# Designing a minibinder against a DUF222 domain-containing protein

The target was a DUF222 domain-containing protein from Pseudonocardiaceae.

Target sequence: MGFGERARRVRNGRLAHGRRVAALCSCVRMYHPIGHRATLSFLEELAGPYQQHEMALLRALKALEASRTAWREEVAAYADSRVKQKQLGRRVPADGGPPSGRMGGHWYASTPDVSRRAALHALKLWELEPGAEDEEVRSLVRSCIATGGRLTEEQLRTASNRPEFRWPMTLVASAAGAVRA

Starting binder sequence: MSDDEEEEIEELMRLLADLLEDLQNKFRYLSRIMEEFGGSMSPEAREEVIDRLAVTAARIFYAIHLLRALRRQ

The two are predicted to dock like this:
Amino acid sequence: MGFGERARRVRNGRLAHGRRVAALCSCVRMYHPIGHRATLSFLEELAGPYQQHEMALLRALKALEASRTAWREEVAAYADSRVKQKQLGRRVPADGGPPSGRMGGHWYASTPDVSRRAALHALKLWELEPGAEDEEVRSLVRSCIATGGRLTEEQLRTASNRPEFRWPMTLVASAAGAVRA
Amino acid sequence: MSDDEEEEIEELMRLLADLLEDLQNKFRYLSRIMEEFGGSMSPEAREEVIDRLAVTAARIFYAIHLLRALRRQ
């Protein structure tokens, strides 16, 4: 049973509400852009208490569908871009690797890419905040962001040698680990 | 296109903008806790706050992605 059939069950007003909620949970099993539990929690915070209220349930599904459609378009656009690059003789992406490995797909299994993107985004947010961190830490964080987590062995050793209370180093390690996974 | 569907999308965008503001505030709060108290926390407490920062950042990323997706409807 595919995502579309599960979504039709969510919208089926002839089913008991609890069965409609179970169908939404099944949709999220098929597509969980930030992880299964995190996606369900996000949808509840955004759309309201969908376990009790029909309008919240339909809002949650609408949000999930819009997200999935945009993701599928991004995957298709990447595939088209790679065909053109290969026609120009570019077997290796020029700018730090493919944008593919997106949320979704057989996407209850897309954890490493989601983790990488989340870690990179947290580093971007950290860089915007004022702080007293030295320039070496900030330079390493910028390199991690710019390369999508593709750090050299030397950069990885530098990140490992920082004190844990400099918490961005945990996110650098997470992003780099997801790339190698 | 129904007027009800357009209204529902606009409502989602308003809810999403409010959620984004709340998430950014939460990220700033957790970041300040780590900057001020991270050196005096137990390793377990530090790890929990870092996990919360990562989850919050993932939600912010997803909220931005979703906002873009809704605008293209």

Every structure and binding effect described here was predicted by computation, not measured.

## Contacts around the target's Leu125 and Trp167

Round 1 mutated the binder's isoleucine 50 to alanine, and the ranking was essentially unchanged. Ile50, in the second helix, had packed against the target's Thr170, whereas alanine only grazed the target's Leu171. The lost contact apparently mattered little, and the starting design remained the incumbent, the best design so far.

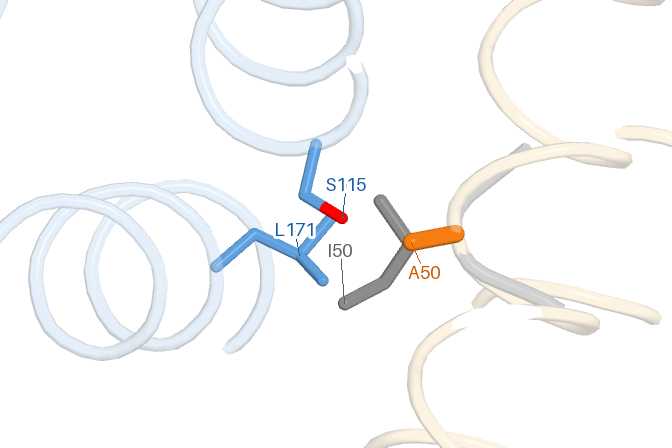
Isoleucine 50 to alanine, with the old binder laid onto the new pose, showing the old side chain in gray, the new in orange and the target's Ser115 and Leu171 in blue. Only one of the repeated predictions is pictured each time, with dashes for its possible hydrogen bonds; some don't hold up in repeat predictions, and the text doesn't count them.

Round 2 combined glutamate 5 to leucine, leucine 19 to valine and phenylalanine 27 to glutamine, and ranked far lower. In the first helix, Glu5 had formed a salt bridge with the target's Lys62, Leu19 had lain against its Phe42, Glu45 and Leu46, and Phe27 against its Ala122 and Leu125. No reliable pose emerged, and the loss could not be assigned to one mutation.

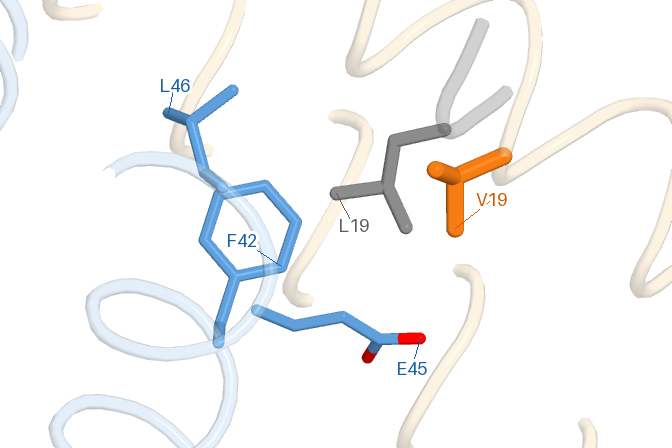
Leucine 19 to valine, laid onto the earlier pose beside the target's Phe42, Glu45 and Leu46.

Round 3 changed glutamate 35 to glutamine and left predicted binding about level. The pose shifted, and the neutral amide rested on the target's Trp167, which glutamate had only brushed. Closer contact brought no evident advantage, so Glu35 stayed.

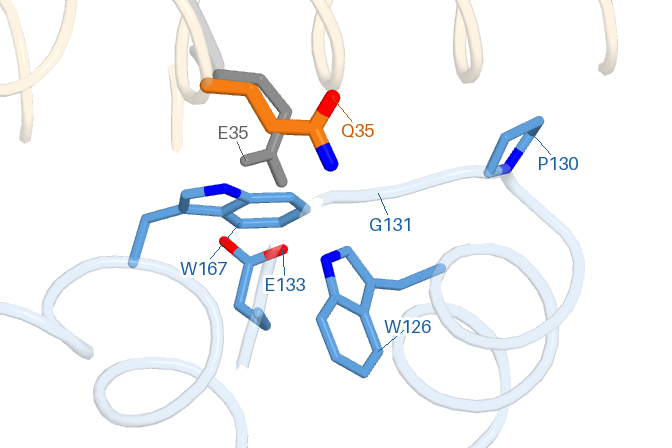
Glutamate 35 to glutamine, with the target's Trp126, Pro130, Gly131, Glu133 and Trp167.

In round 4, phenylalanine 27 to aspartate made the modelled interaction far weaker. The aromatic ring had covered the target's Ala122 and Leu125, a nonpolar surface that offers a carboxylate little compensation for shedding water. This mismatch was a plausible cause, although the variant could not be placed with confidence.

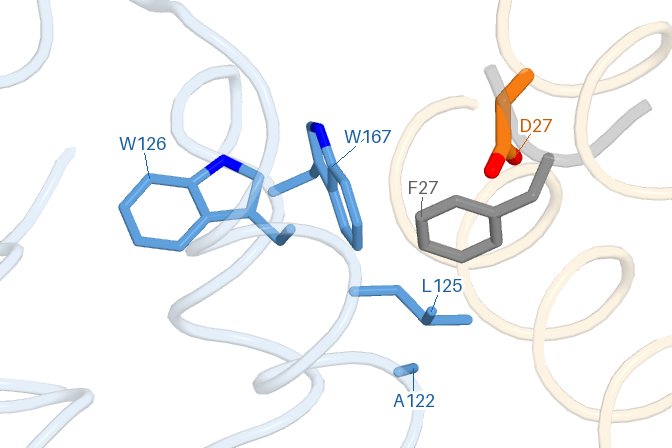
Phenylalanine 27 to aspartate, laid onto the earlier pose near the target's Ala122, Leu125, Trp126 and Trp167.

Round 5, phenylalanine 61 to glutamate, also ranked far worse. Phe61, in the second helix, had packed against the target's His121, and the variant had no dependable pose. With these neighbours, a flexible acid apparently could not replace the ring's broad contact.

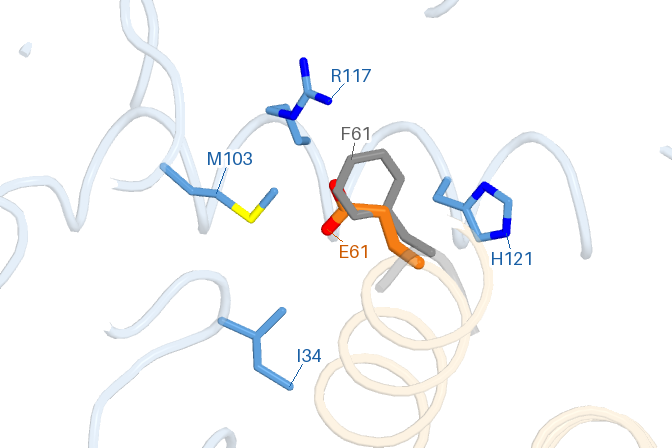
Phenylalanine 61 to glutamate, laid onto the earlier pose among the target's Ile34, Met103, Arg117 and His121.

## The target's Phe42 and Ser67 surface

Round 6 brought isoleucine 9 to valine, alanine 58 to valine and leucine 66 to phenylalanine, and was predicted to bind far worse. Ile9 had rested on the target's Lys62, Ala58 had skimmed its Ala118, and Leu66 had fitted against its Phe42, Ala63 and Ser67. Crowding by the larger side chains was possible, but without a trustworthy pose the cause remained open.

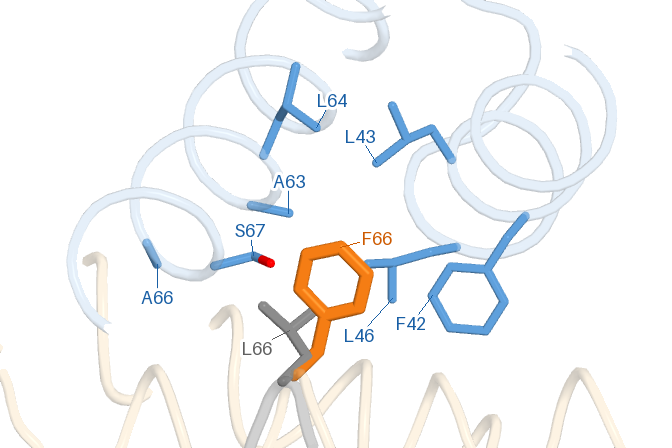
Leucine 66 to phenylalanine, with the target's Phe42, Leu43, Leu46, Ala63, Leu64, Ala66 and Ser67.

Round 7 mutated tyrosine 62 to tryptophan, and the design was predicted to bind better. Tyr62, in the second helix, had packed against the target's Pro33, Ile34, Phe42 and Ser67 and hydrogen-bonded to that serine. Tryptophan kept these contacts and also reached Thr39, Leu43 and Leu64, while the binder's His65 gained a hydrogen bond to the target's Ser67. The larger indole probably filled this mostly hydrophobic pocket more completely while still supplying a hydrogen-bond donor. The Trp62 design became the incumbent.

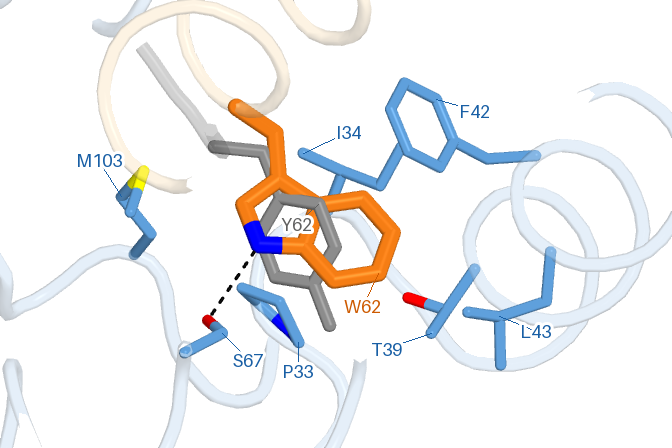
Tyrosine 62 to tryptophan, with the target's Pro33, Ile34, Thr39, Phe42, Leu43, Ser67 and Met103.

## Along the binder's first helix

With glutamate 8 to methionine, round 8 ranked about level with the incumbent. Glu8's salt bridge to the target's Lys62 gave way to packing against its Leu58, Arg59 and Lys62, and the binder's Gln73 gained a hydrogen bond to that lysine. Gains and losses may have cancelled, and the mutation was not kept.

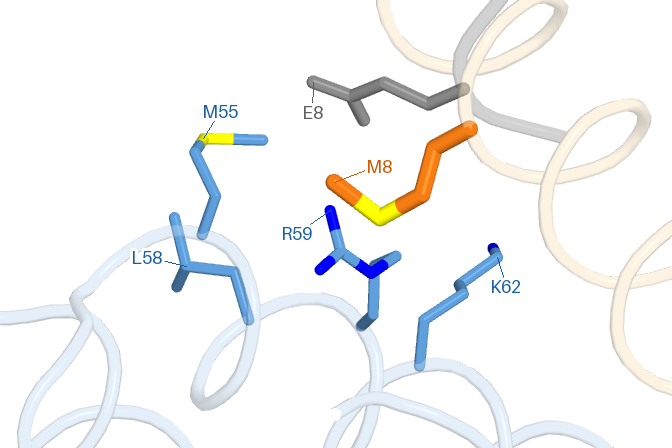
Glutamate 8 to methionine, with the target's Met55, Leu58, Arg59 and Lys62.

Round 9 joined leucine 16 to alanine, glutamate 35 to methionine and aspartate 51 to glycine, with no appreciable change in rank. Leu16's packing on the target's Phe42 and Leu46 dwindled to a light touch on Leu46. Position 35 exchanged a salt bridge with the target's Arg166 for a glancing contact with Thr170, and position 51 lost its faint contacts with Ser110 and Ser115. The binder's Leu66 also left the target's Ser67. A new salt bridge from the binder's Lys26 to the target's Glu45 may have offset these losses. The incumbent stood.

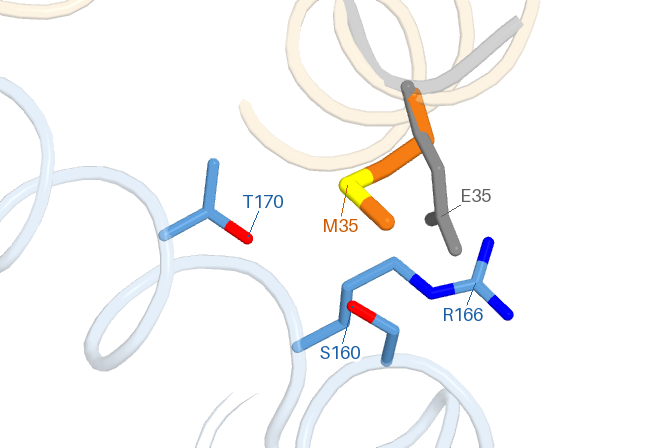
Glutamate 35 to methionine, with the old binder laid onto the new pose near the target's Ser160, Arg166 and Thr170.

## The target's helix from Val114 to Trp126

Round 10 tried phenylalanine 27 to isoleucine, phenylalanine 61 to aspartate and leucine 66 to tyrosine, and the modelled interaction became far weaker. In the incumbent, Phe27 had no persistent contact, Phe61 covered the target's Ala122 and Leu125, and Leu66 met its Ala63 and Ser67. A charge facing that nonpolar patch may have been costly, but no credible pose emerged and the mutations were not separated.

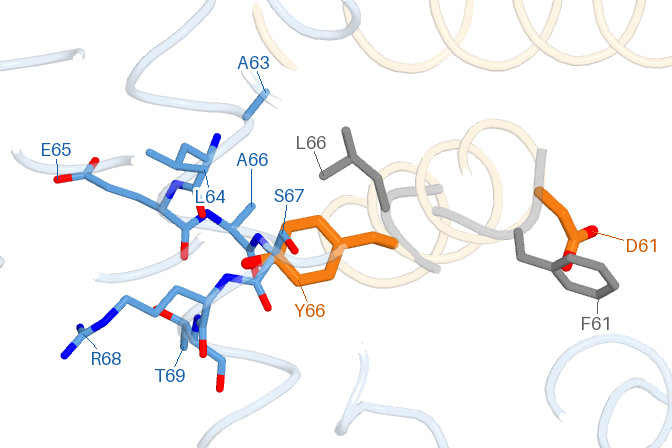
Phenylalanine 61 to aspartate and leucine 66 to tyrosine, laid onto the earlier pose with the target's Ala63 through Thr69.

Round 11 made alanine 57 to phenylalanine, alanine 58 to leucine and phenylalanine 61 to glutamate, and ranked higher. These second-helix alanines had scarcely reached the target. In a shifted pose, Phe57 packed against the target's Arg117, Ala118 and His121, Leu58 against its Ile34, Tyr108 and Val114, and Glu61 formed a salt bridge with its Arg117. The binder's Phe27 settled onto the target's His121 and Leu125, and its Arg32 paired with the target's Glu129.

The same glutamate had ranked far lower alone in round 5, so its value evidently depended on context. Its enlarged neighbours may have replaced the packing of Phe61 and positioned the acid for Arg117, though no single mutation could be credited. All three joined Trp62 in the new incumbent.

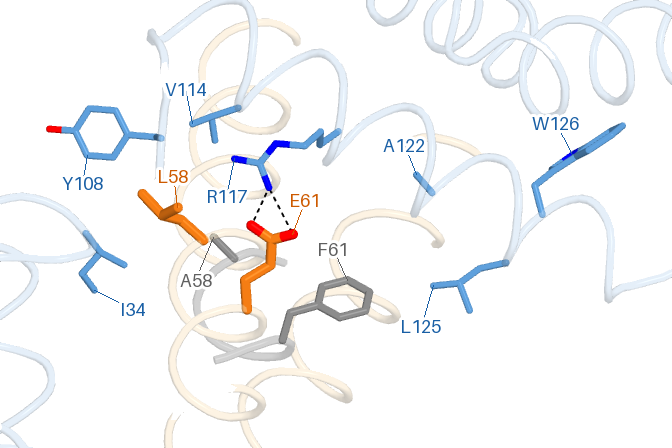
Phenylalanine 61 to glutamate and alanine 58 to leucine, with the target's Ile34, Tyr108, Val114, Arg117, Ala122, Leu125 and Trp126.

Round 12, comprising glutamate 35 to phenylalanine, alanine 63 to methionine and arginine 72 to tyrosine, was predicted to bind far worse. Glu35 had touched the target's Trp167 while lying near the like charge of Glu129; phenylalanine removed that repulsion and packed against Ala122, Trp126 and Trp167. Met63 met the target's Phe42, as alanine had, but Tyr72 lost arginine's salt bridge to the target's Glu73. The pose shifted, and the binder's Leu15, Arg59 and Trp62 lost packing on the target's Arg59, Phe42 and Leu64, respectively. These losses apparently outweighed the local gain.

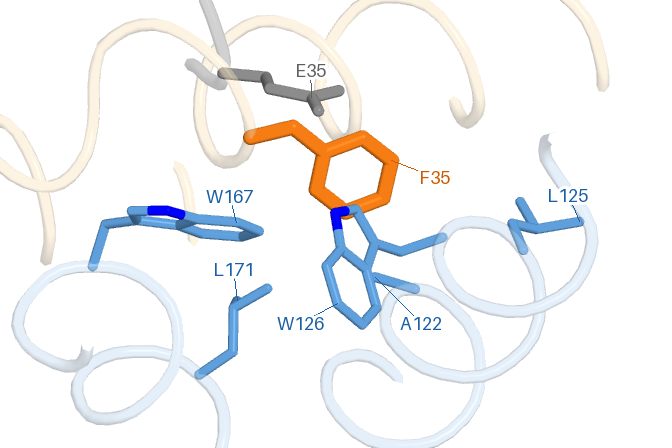
Glutamate 35 to phenylalanine, with the target's Ala122, Leu125, Trp126, Trp167 and Leu171.

## Around the target's Phe42, Glu45 and Ser67

Histidine 65 to phenylalanine, in round 13, left the modelled interaction much as it was. His65 had hydrogen-bonded to the side chain and backbone of the target's Ser67 and packed against Ser67, Ala70 and Trp107. Phenylalanine gave up the hydrogen bonds but extended the packing to Trp71, Glu74 and Met103, and the binder's Leu66 gained contact with the target's Ala66. The exchange appeared even, and His65 was retained.

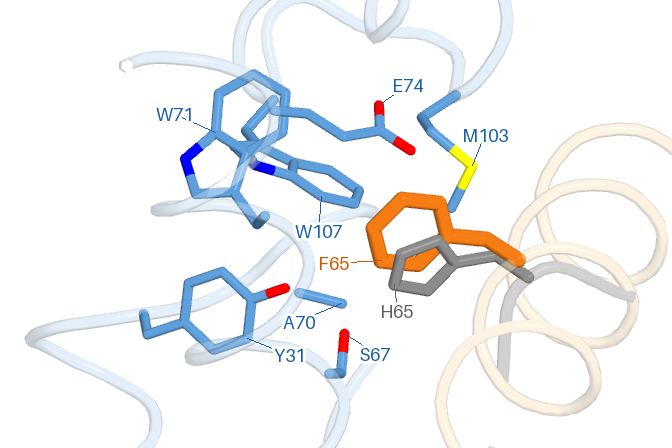
Histidine 65 to phenylalanine, with the target's Tyr31, Ser67, Ala70, Trp71, Glu74, Met103 and Trp107.

Round 14 changed leucine 19 to methionine and ranked about the same. Both side chains lay against the target's Phe42, Glu45 and Leu46, although the binder's Leu12 lost contact with the target's Ala63. Similar size and hydrophobicity probably made them interchangeable, and Leu19 stayed.

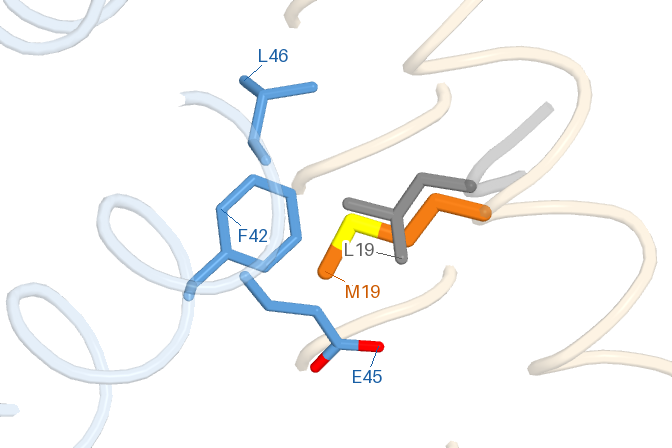
Leucine 19 to methionine, with the target's Phe42, Glu45 and Leu46.

Round 15 combined leucine 12 to glutamine, arginine 46 to isoleucine and glutamate 61 to aspartate, and ranked far worse. Leu12 had nestled among the target's Leu46, Arg59, Lys62 and Ala63, Arg46 had lain on its Phe165, and Glu61 had paired with its Arg117. Glutamine's polarity or aspartate's shorter reach could have contributed, but the pose was too uncertain to tell.

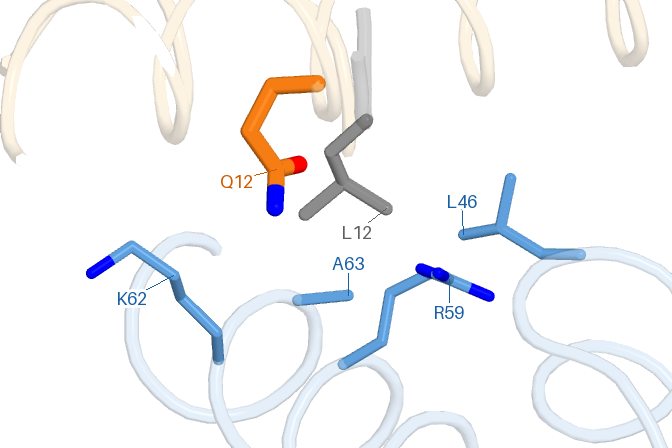
Leucine 12 to glutamine, laid onto the earlier pose with the target's Leu46, Arg59, Lys62 and Ala63.

In round 16, arginine 28 to isoleucine, arginine 46 to methionine and tryptophan 62 to valine together made predicted binding far weaker, leaving no convincing pose. Arg28 had only brushed the target's Leu125, and Arg46 had rested on its Phe165. Valine could neither fill Trp62's pocket nor hydrogen-bond to the target's Ser67, making it the likeliest cause, though it was not tested alone.

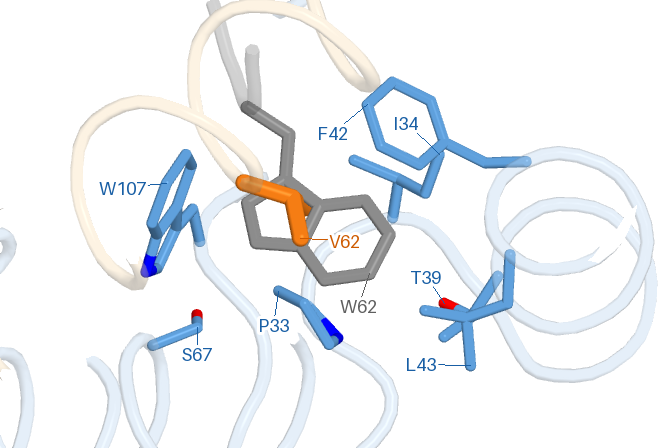
Tryptophan 62 to valine, laid onto the earlier pose with the target's Pro33, Ile34, Thr39, Phe42, Leu43, Ser67 and Trp107.

Round 17 introduced arginine 59 to isoleucine, leucine 66 to histidine and alanine 69 to serine, and ranked far lower. Arg59 had packed on the target's Phe42 and formed a salt bridge with its Glu45, while Leu66 had met its Ala63 and Ser67, and Ala69 its Ala66. The binder adopted a different pose, in which Ile59 and Ser69 had no lasting contacts and His66 merely grazed the target's Arg166. The original residues may jointly have held the second helix in place.

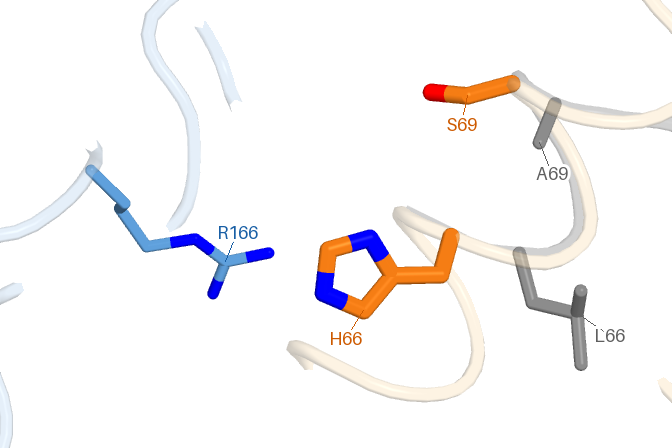
Leucine 66 to histidine and alanine 69 to serine, with the old binder laid onto the new pose near the target's Arg166.

## The interface as a whole

The best design was the round 11 incumbent, carrying Phe57, Leu58, Glu61 and Trp62. It ranked far higher than the start, and its interface was predicted with confidence.

Final binder sequence: MSDDEEEEIEELMRLLADLLEDLQNKFRYLSRIMEEFGGSMSPEAREEVIDRLAVTFLRIEWAIHLLRALRRQ

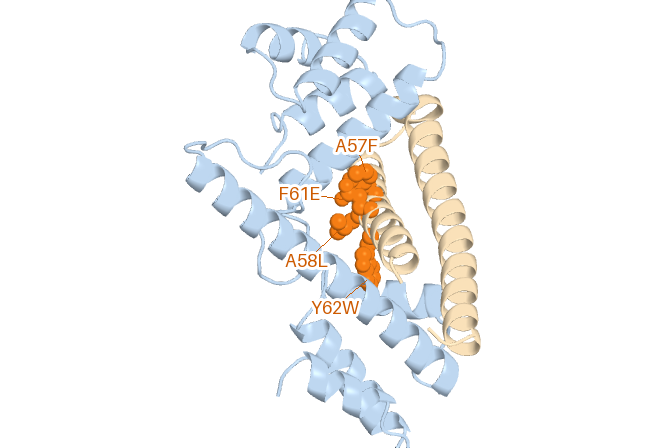
The final complex, with the target in pale blue, the binder in pale orange and side chains that differ from the start as orange spheres.

The predictions favor a large aromatic hydrogen-bond donor at binder position 62, filling the pocket between the target's Pro33, Phe42 and Ser67. They favor Phe57, Leu58 and Glu61 as a set, with hydrophobic bulk against the target's His121 and Tyr108 and an acid reaching its Arg117. Phe27 suits the nonpolar surface at the target's Leu125, and leucine or methionine at position 19 suits its Phe42 and Leu46. Leu12, Arg59 and Leu66 appear worth keeping, although they were changed only in combinations.

Binder positions 8, 35, 50 and 65 each tolerated a substitution without predicted gain. The predictions argue against aspartate at position 27, against an acid at 61 without larger neighbours at 57 and 58, and, less directly, against a small residue at 62, a ring at 66, or added bulk that pulls the binder off its existing contacts.